Side-chain replacements in a minibinder against an XRE family transcriptional regulator

The target was an XRE family transcriptional regulator from Betaproteobacteria, possibly a single domain of it.

Target sequence: MTSNPTAPPPELLRVVDAGALGPAIRARRRAQSLRIDDAASLSGVSVDLLSRLENGKGSVRLDKLLAVLDSLGLALVLGPKDHPTMQSVSRPGVEPAEQP

Starting binder sequence: RRPRVEIPAPPEPRTLADLVRALREAREAGDERAVRRVRARLIEILRRGLRALAESGEDAVELVFVDPRGRPLPDSRRRYSAEAFRRLARIVQ

All structures and binding effects were computed, and none was measured.

1. Replacing I with R at position 91, in binder helix 3, gave a large predicted loss. The isoleucine had packed against target D38. Although arginine can pair with aspartate, no reliable pose emerged, suggesting that this site suited a compact, nonpolar side chain. The starting design remained the running best.

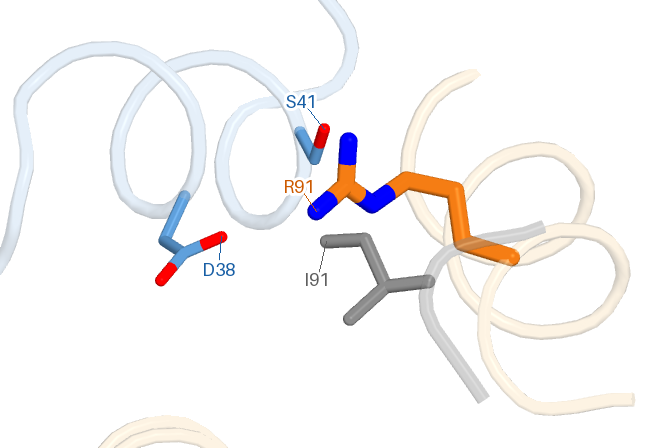
I to R at position 91, overlaid on the earlier pose near D38 and S41, with the old side chain gray, the new one orange and target residues blue. Only one of the repeated predictions is pictured each time, with dashes for its possible hydrogen bonds; the text counts only contacts that most of the models share.

2. With P to F at position 13, in a binder loop, computed binding went up. Neither residue made lasting contact with the target, so the contacts did not explain the gain. This candidate became the running best.

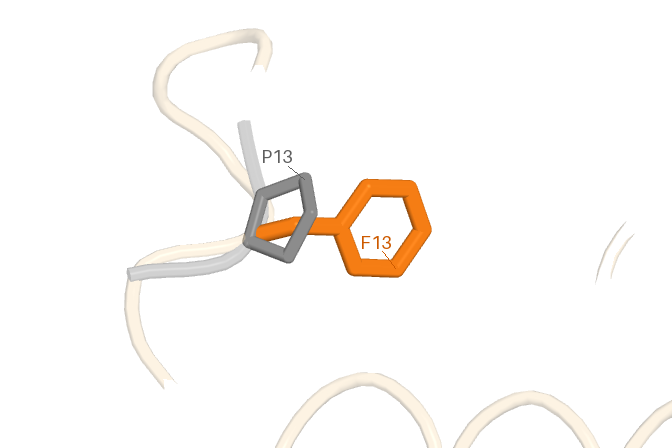
P to F at position 13, with no target residue close enough to draw.

3. L to I at position 53, in binder helix 2, left computed binding essentially unchanged. Both hydrophobic isomers stayed clear of the target. Binder I91 regained its packing against target D38, but the replacement was not kept.

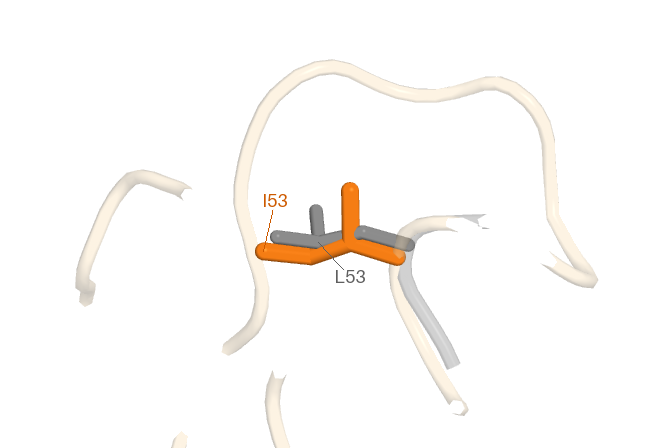
L to I at position 53, with no target residue within drawing range.

4. A to E at position 60, in a loop, with L to I at position 88 and A to L at position 89, in helix 3, ranked far worse. Only binder L88 had touched the target, at L42. The complex could not be modelled reliably, no single cause could be assigned, and the candidate was dropped.

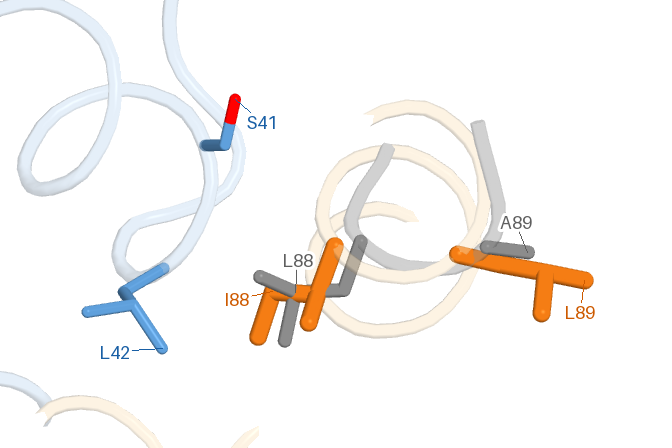
L to I at position 88 and A to L at position 89, overlaid on the earlier pose near target S41 and L42.

5. Alone, A to L at position 89 ranked about level with the running best. Neither side chain engaged the target, although binder R24 gained a salt bridge to target D37 and binder L88 reached target S41. The replacement was not retained, but by itself it evidently did not account for the preceding loss.

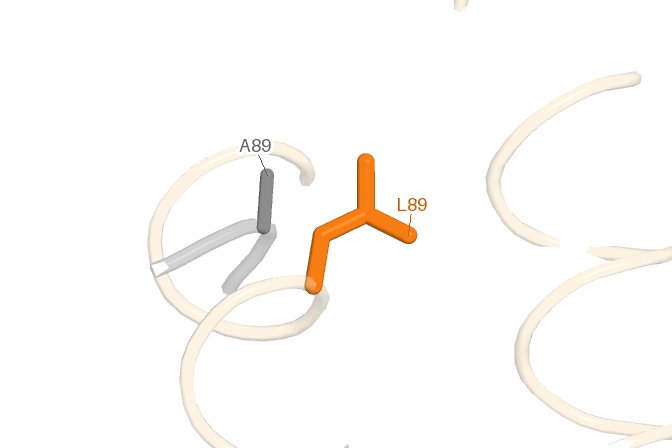
A to L at position 89, with no target residue near enough to show.

6. A predicted gain followed from I to L at position 43 and L to I at position 53, in helix 2, together with L to I at position 88 and A to L at position 89. Only position 88 met the target, where isoleucine packed against S41 as well as L42. Its branching near the backbone may have fitted this surface well, but the replacement was never tested alone. All four entered the running best.

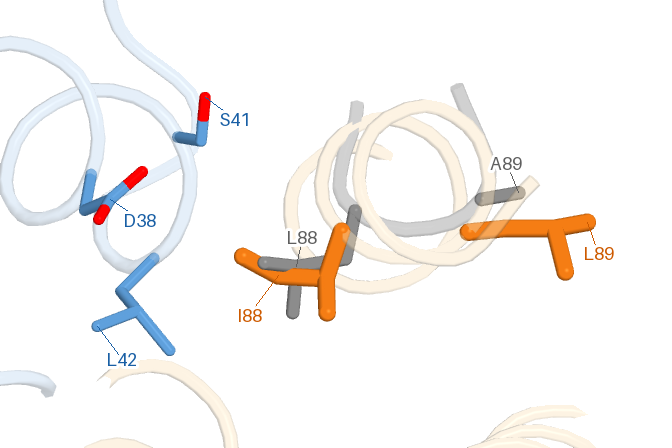
L to I at position 88 and A to L at position 89, with target D38, S41 and L42.

7. Computed binding went down sharply with A to R at position 17, R to Q at position 21, Y to T at position 80 and A to S at position 84, and no dependable pose remained. In binder helix 1, A17 had packed against target L34, while R21 had hydrogen-bonded to the target's Q32 backbone and lain against S33. Binder Y80, in strand 3, and A84, in helix 3, had both touched target L42. More polar side chains may have suited the two leucines poorly. None was kept.

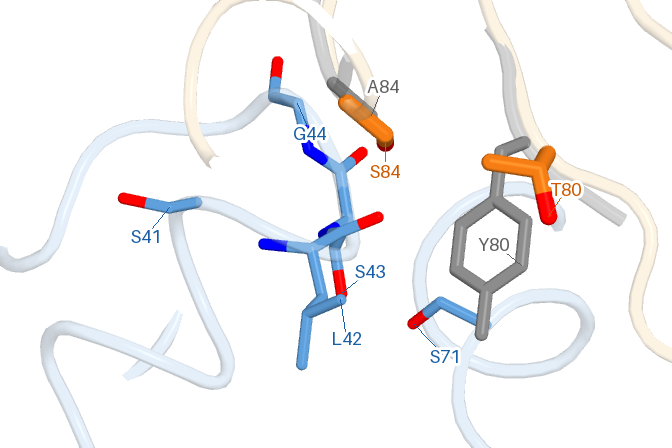
A to S at position 84 and Y to T at position 80, overlaid on the earlier pose near target L42 and S71.

8. The candidate carrying A to E at position 17, E to Y at position 83, R to P at position 87 and I to L at position 88 ranked far worse and was discarded. Its placement on the target was uncertain. In helix 3, binder E83 had touched target G44, and R87 had packed along target S41, G44 and V45, hydrogen-bonding to the V45 backbone. Proline cannot donate that bond and tends to disrupt helices, making it one plausible cause.

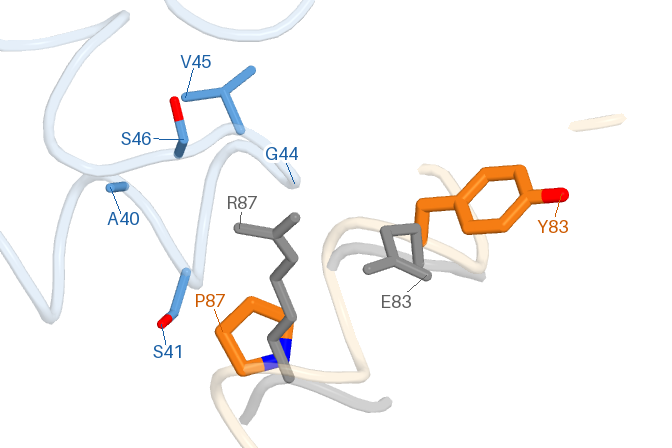
R to P at position 87 and E to Y at position 83, overlaid on the earlier pose near target S41, G44 and V45.

9. Combining R to E at position 21, R to Q at position 77, A to R at position 84 and R to E at position 87 brought a large predicted loss. Binder R77, in a loop, had only grazed target G73, but R21 and R87 had both bonded to the target backbone, and glutamate cannot donate such bonds. Arginine at position 84 may also have crowded target L42. The candidate found no credible pose and was dropped.

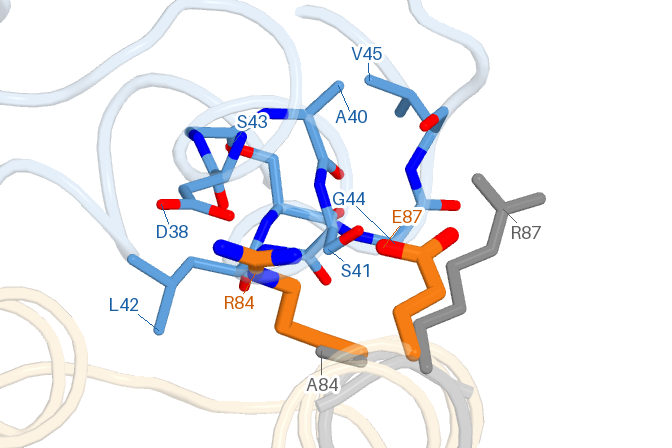
R to E at position 87 and A to R at position 84, overlaid on the earlier pose near target S41, L42 and V45.

10. R to Q at position 78, in binder strand 3, sent computed binding far down. Glutamine preserved the packing against target S71, L72 and G73 but lost the hydrogen bonds to the S71 and L72 backbone. Those bonds apparently outweighed any repulsion between the arginine and nearby target R28. Arginine was retained.

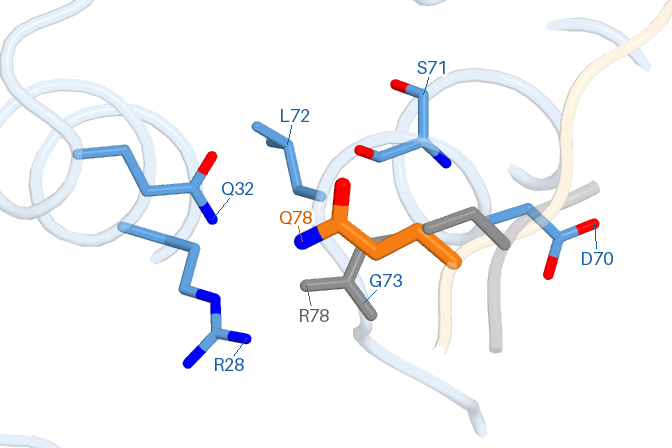
R to Q at position 78, with target R28, S71, L72 and G73.

11. R to H at position 24, R to A at position 78, R to T at position 87 and I to Q at position 88 together ranked far worse. In helix 1, binder H24 hydrogen-bonded to target R35, but the salt bridge to target D38 was gone. Binder A78 and T87 lost the arginines' bonds to the target backbone, touching only S71 and S41, respectively. A new hydrogen bond from binder Q88 to target S41 apparently did not compensate, and the running best stood.

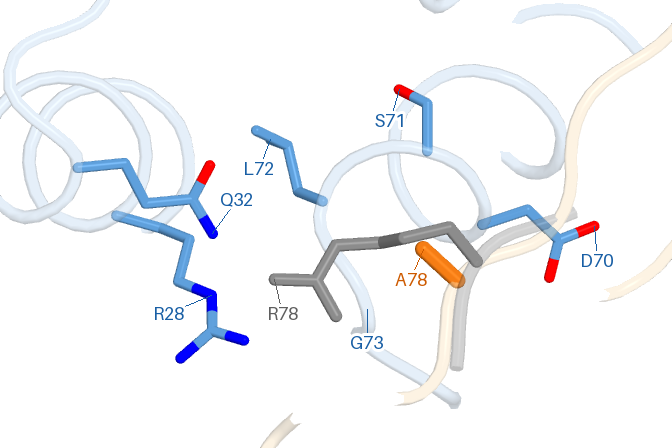
R to A at position 78, with target S71, L72 and G73.

12. Computed binding went up with P to H at position 8 and A to E at position 60, both in loops, plus R to A at position 86, in helix 3. None engaged the target before or after. Elsewhere, binder A17 gained packing against target L42 and Y80 lost it, among other small shifts that offered no clear explanation. This became the running best. It contained all three replacements from candidate 4, suggesting that their effect depended on the surrounding sequence.

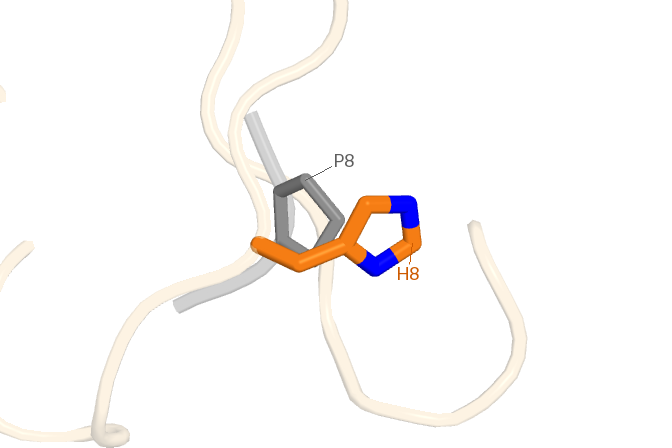
P to H at position 8, with no target residue close enough to draw.

13. A large predicted loss accompanied A to G at position 17, R to Q at position 87, I to L at position 88 and I to H at position 91. The binder adopted a different pose, with G17 bonding through its backbone to target D38 and S41 instead of packing against L34 and L42. Binder Q87 moved to target Q32, while H91 left target D38 for L42 and S71. These contacts seemed poor substitutes for the original ones, and nothing was kept.

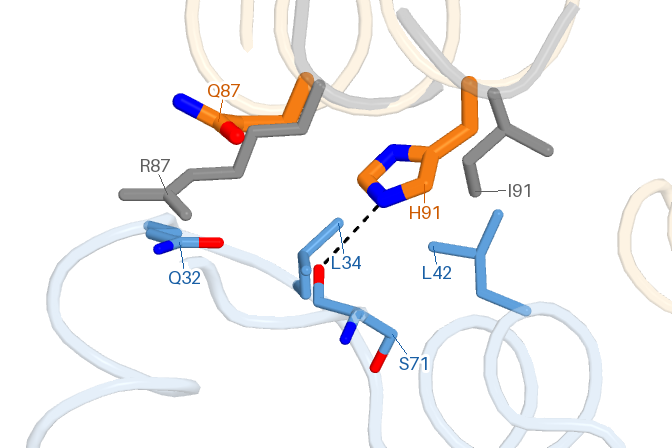
R to Q at position 87 and I to H at position 91, with the old binder overlaid on the new pose near target Q32, L42 and S71.

14. E to D at position 25, R to K at position 79 and A to R at position 84 ranked far worse, with no trustworthy pose. Binder E25, in helix 1, had touched target M1, and R79, in strand 3, had formed a salt bridge with target D70. Both replacements conserved charge, whereas position 84, skimming target residues 41 to 44, gained charge and bulk. Crowding there was plausible, as in candidate 9, but unproven. The candidate was discarded.

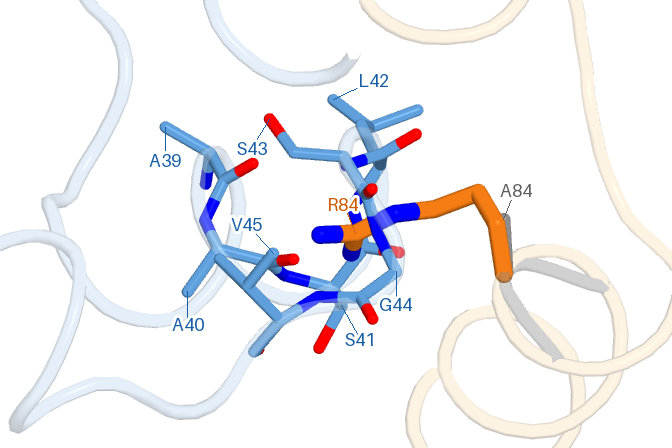
A to R at position 84, overlaid on the earlier pose near target S41, L42, S43 and G44.

15. With R to I at position 78, R to E at position 79 and I to N at position 91, computed binding went down steeply and the pose became unreliable. Isoleucine could not supply the side-chain hydrogen bond to target S71, glutamate would be expected to repel target D70, and asparagine offered target D38 less packing surface. The running best was unchanged.

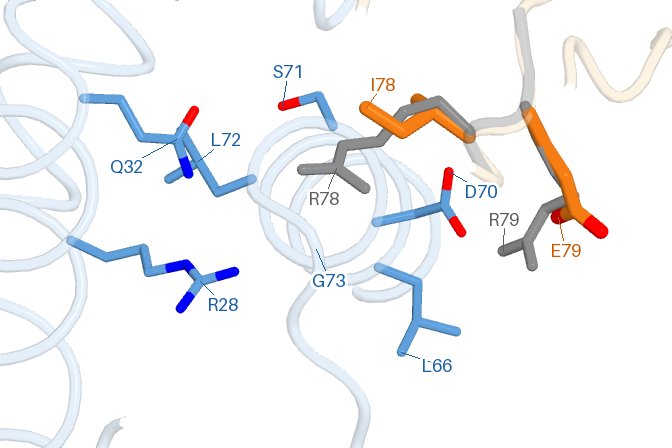
R to I at position 78 and R to E at position 79, overlaid on the earlier pose near target D70, S71 and G73.

16. The predicted loss was large for L to H at position 16, E to D at position 83 and I to L at position 88. Binder L16, in helix 1, and I88 had both packed against target L42. Since earlier designs had tolerated leucine at position 88, the polar histidine or the shorter reach toward target G44 at position 83 seemed likelier causes. No convincing pose was obtained, and the candidate was dropped.

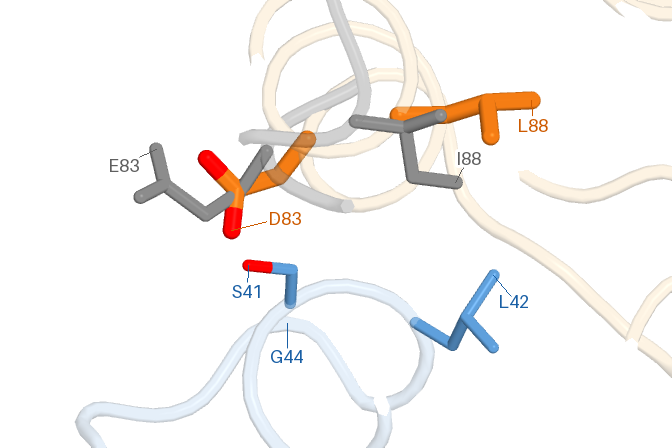
I to L at position 88 and E to D at position 83, with target S41, L42 and G44.

17. Together, E to D at position 25, E to I at position 83 and I to Y at position 91 ranked far worse. The pose shifted, taking binder position 83 from target G44 to S33 and separating binder A17 from target L42. Binder D25 and Y91 made no lasting target contact. The aromatic ring may have been too bulky beside target D38, though its effect was not isolated. None was carried forward.

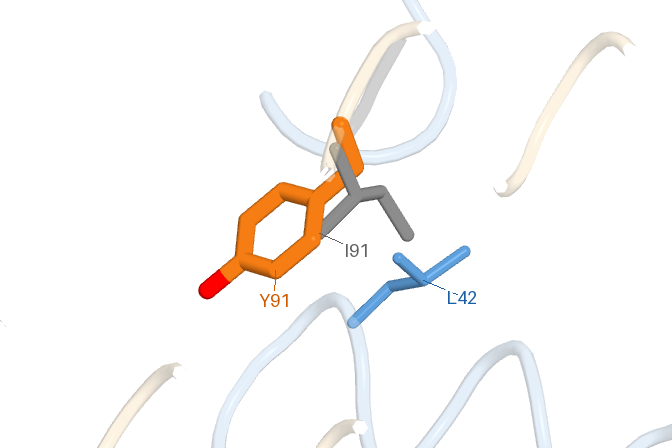
I to Y at position 91, with the old binder overlaid on the new pose near target L42.

18. Computed binding went down heavily with R to S at position 24, which left no well-defined pose. The arginine had packed against target R35 and D38 and formed a salt bridge with D38. Serine lacks both its reach and its charge, and histidine had also lost this bridge, so the pairing appeared important despite the like charge of R35. Arginine stayed.

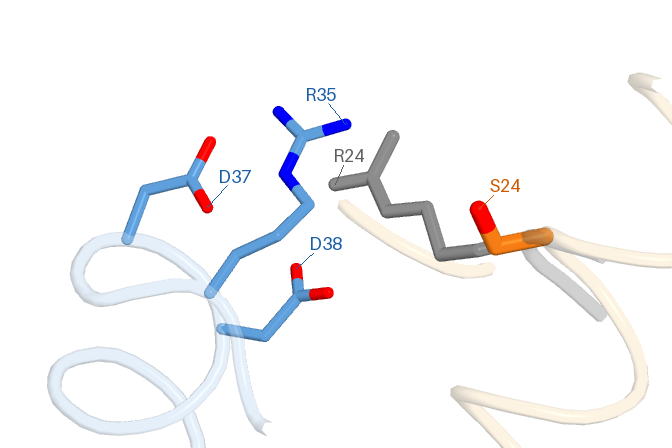
R to S at position 24, overlaid on the earlier pose near target R35, D37 and D38.

Candidate 12 was the overall best, ranking far better than the start, with a confidently predicted interface. It combined the replacements from candidates 2, 6 and 12, of which only that at position 88 touched the target.

Final binder sequence: RRPRVEIHAPPEFRTLADLVRALREAREAGDERAVRRVRARLLEILRRGLRAIAESGEDEVELVFVDPRGRPLPDSRRRYSAEAFARILRIVQ

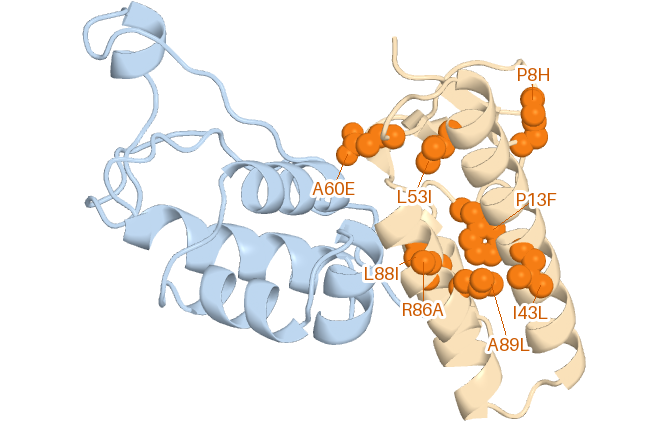
The final complex, with the target pale blue, the binder pale orange and side chains that differ from the start as orange spheres.

The predictions favored a nonpolar patch around target L42, formed by binder L16, A17 and I88, with a small residue at position 84 and with V20 and I91 against target D38. Around it, they favored long, positively charged hydrogen-bond donors: binder R24 and R79 paired with target D38 and D70, while R21, R78 and R87 bonded to the target backbone at Q32, S71 and V45. Binder D75 complemented target R28.

Single replacements supported R24, R78 and I91 most directly, whereas the other preferences were inferred from combined replacements or modelled contacts. The predictions argued against shortening the interface arginines, reversing their charge, or placing bulky or polar residues in the nonpolar patch. They favored preserving this interface while varying positions outside it, where most of the retained replacements lay.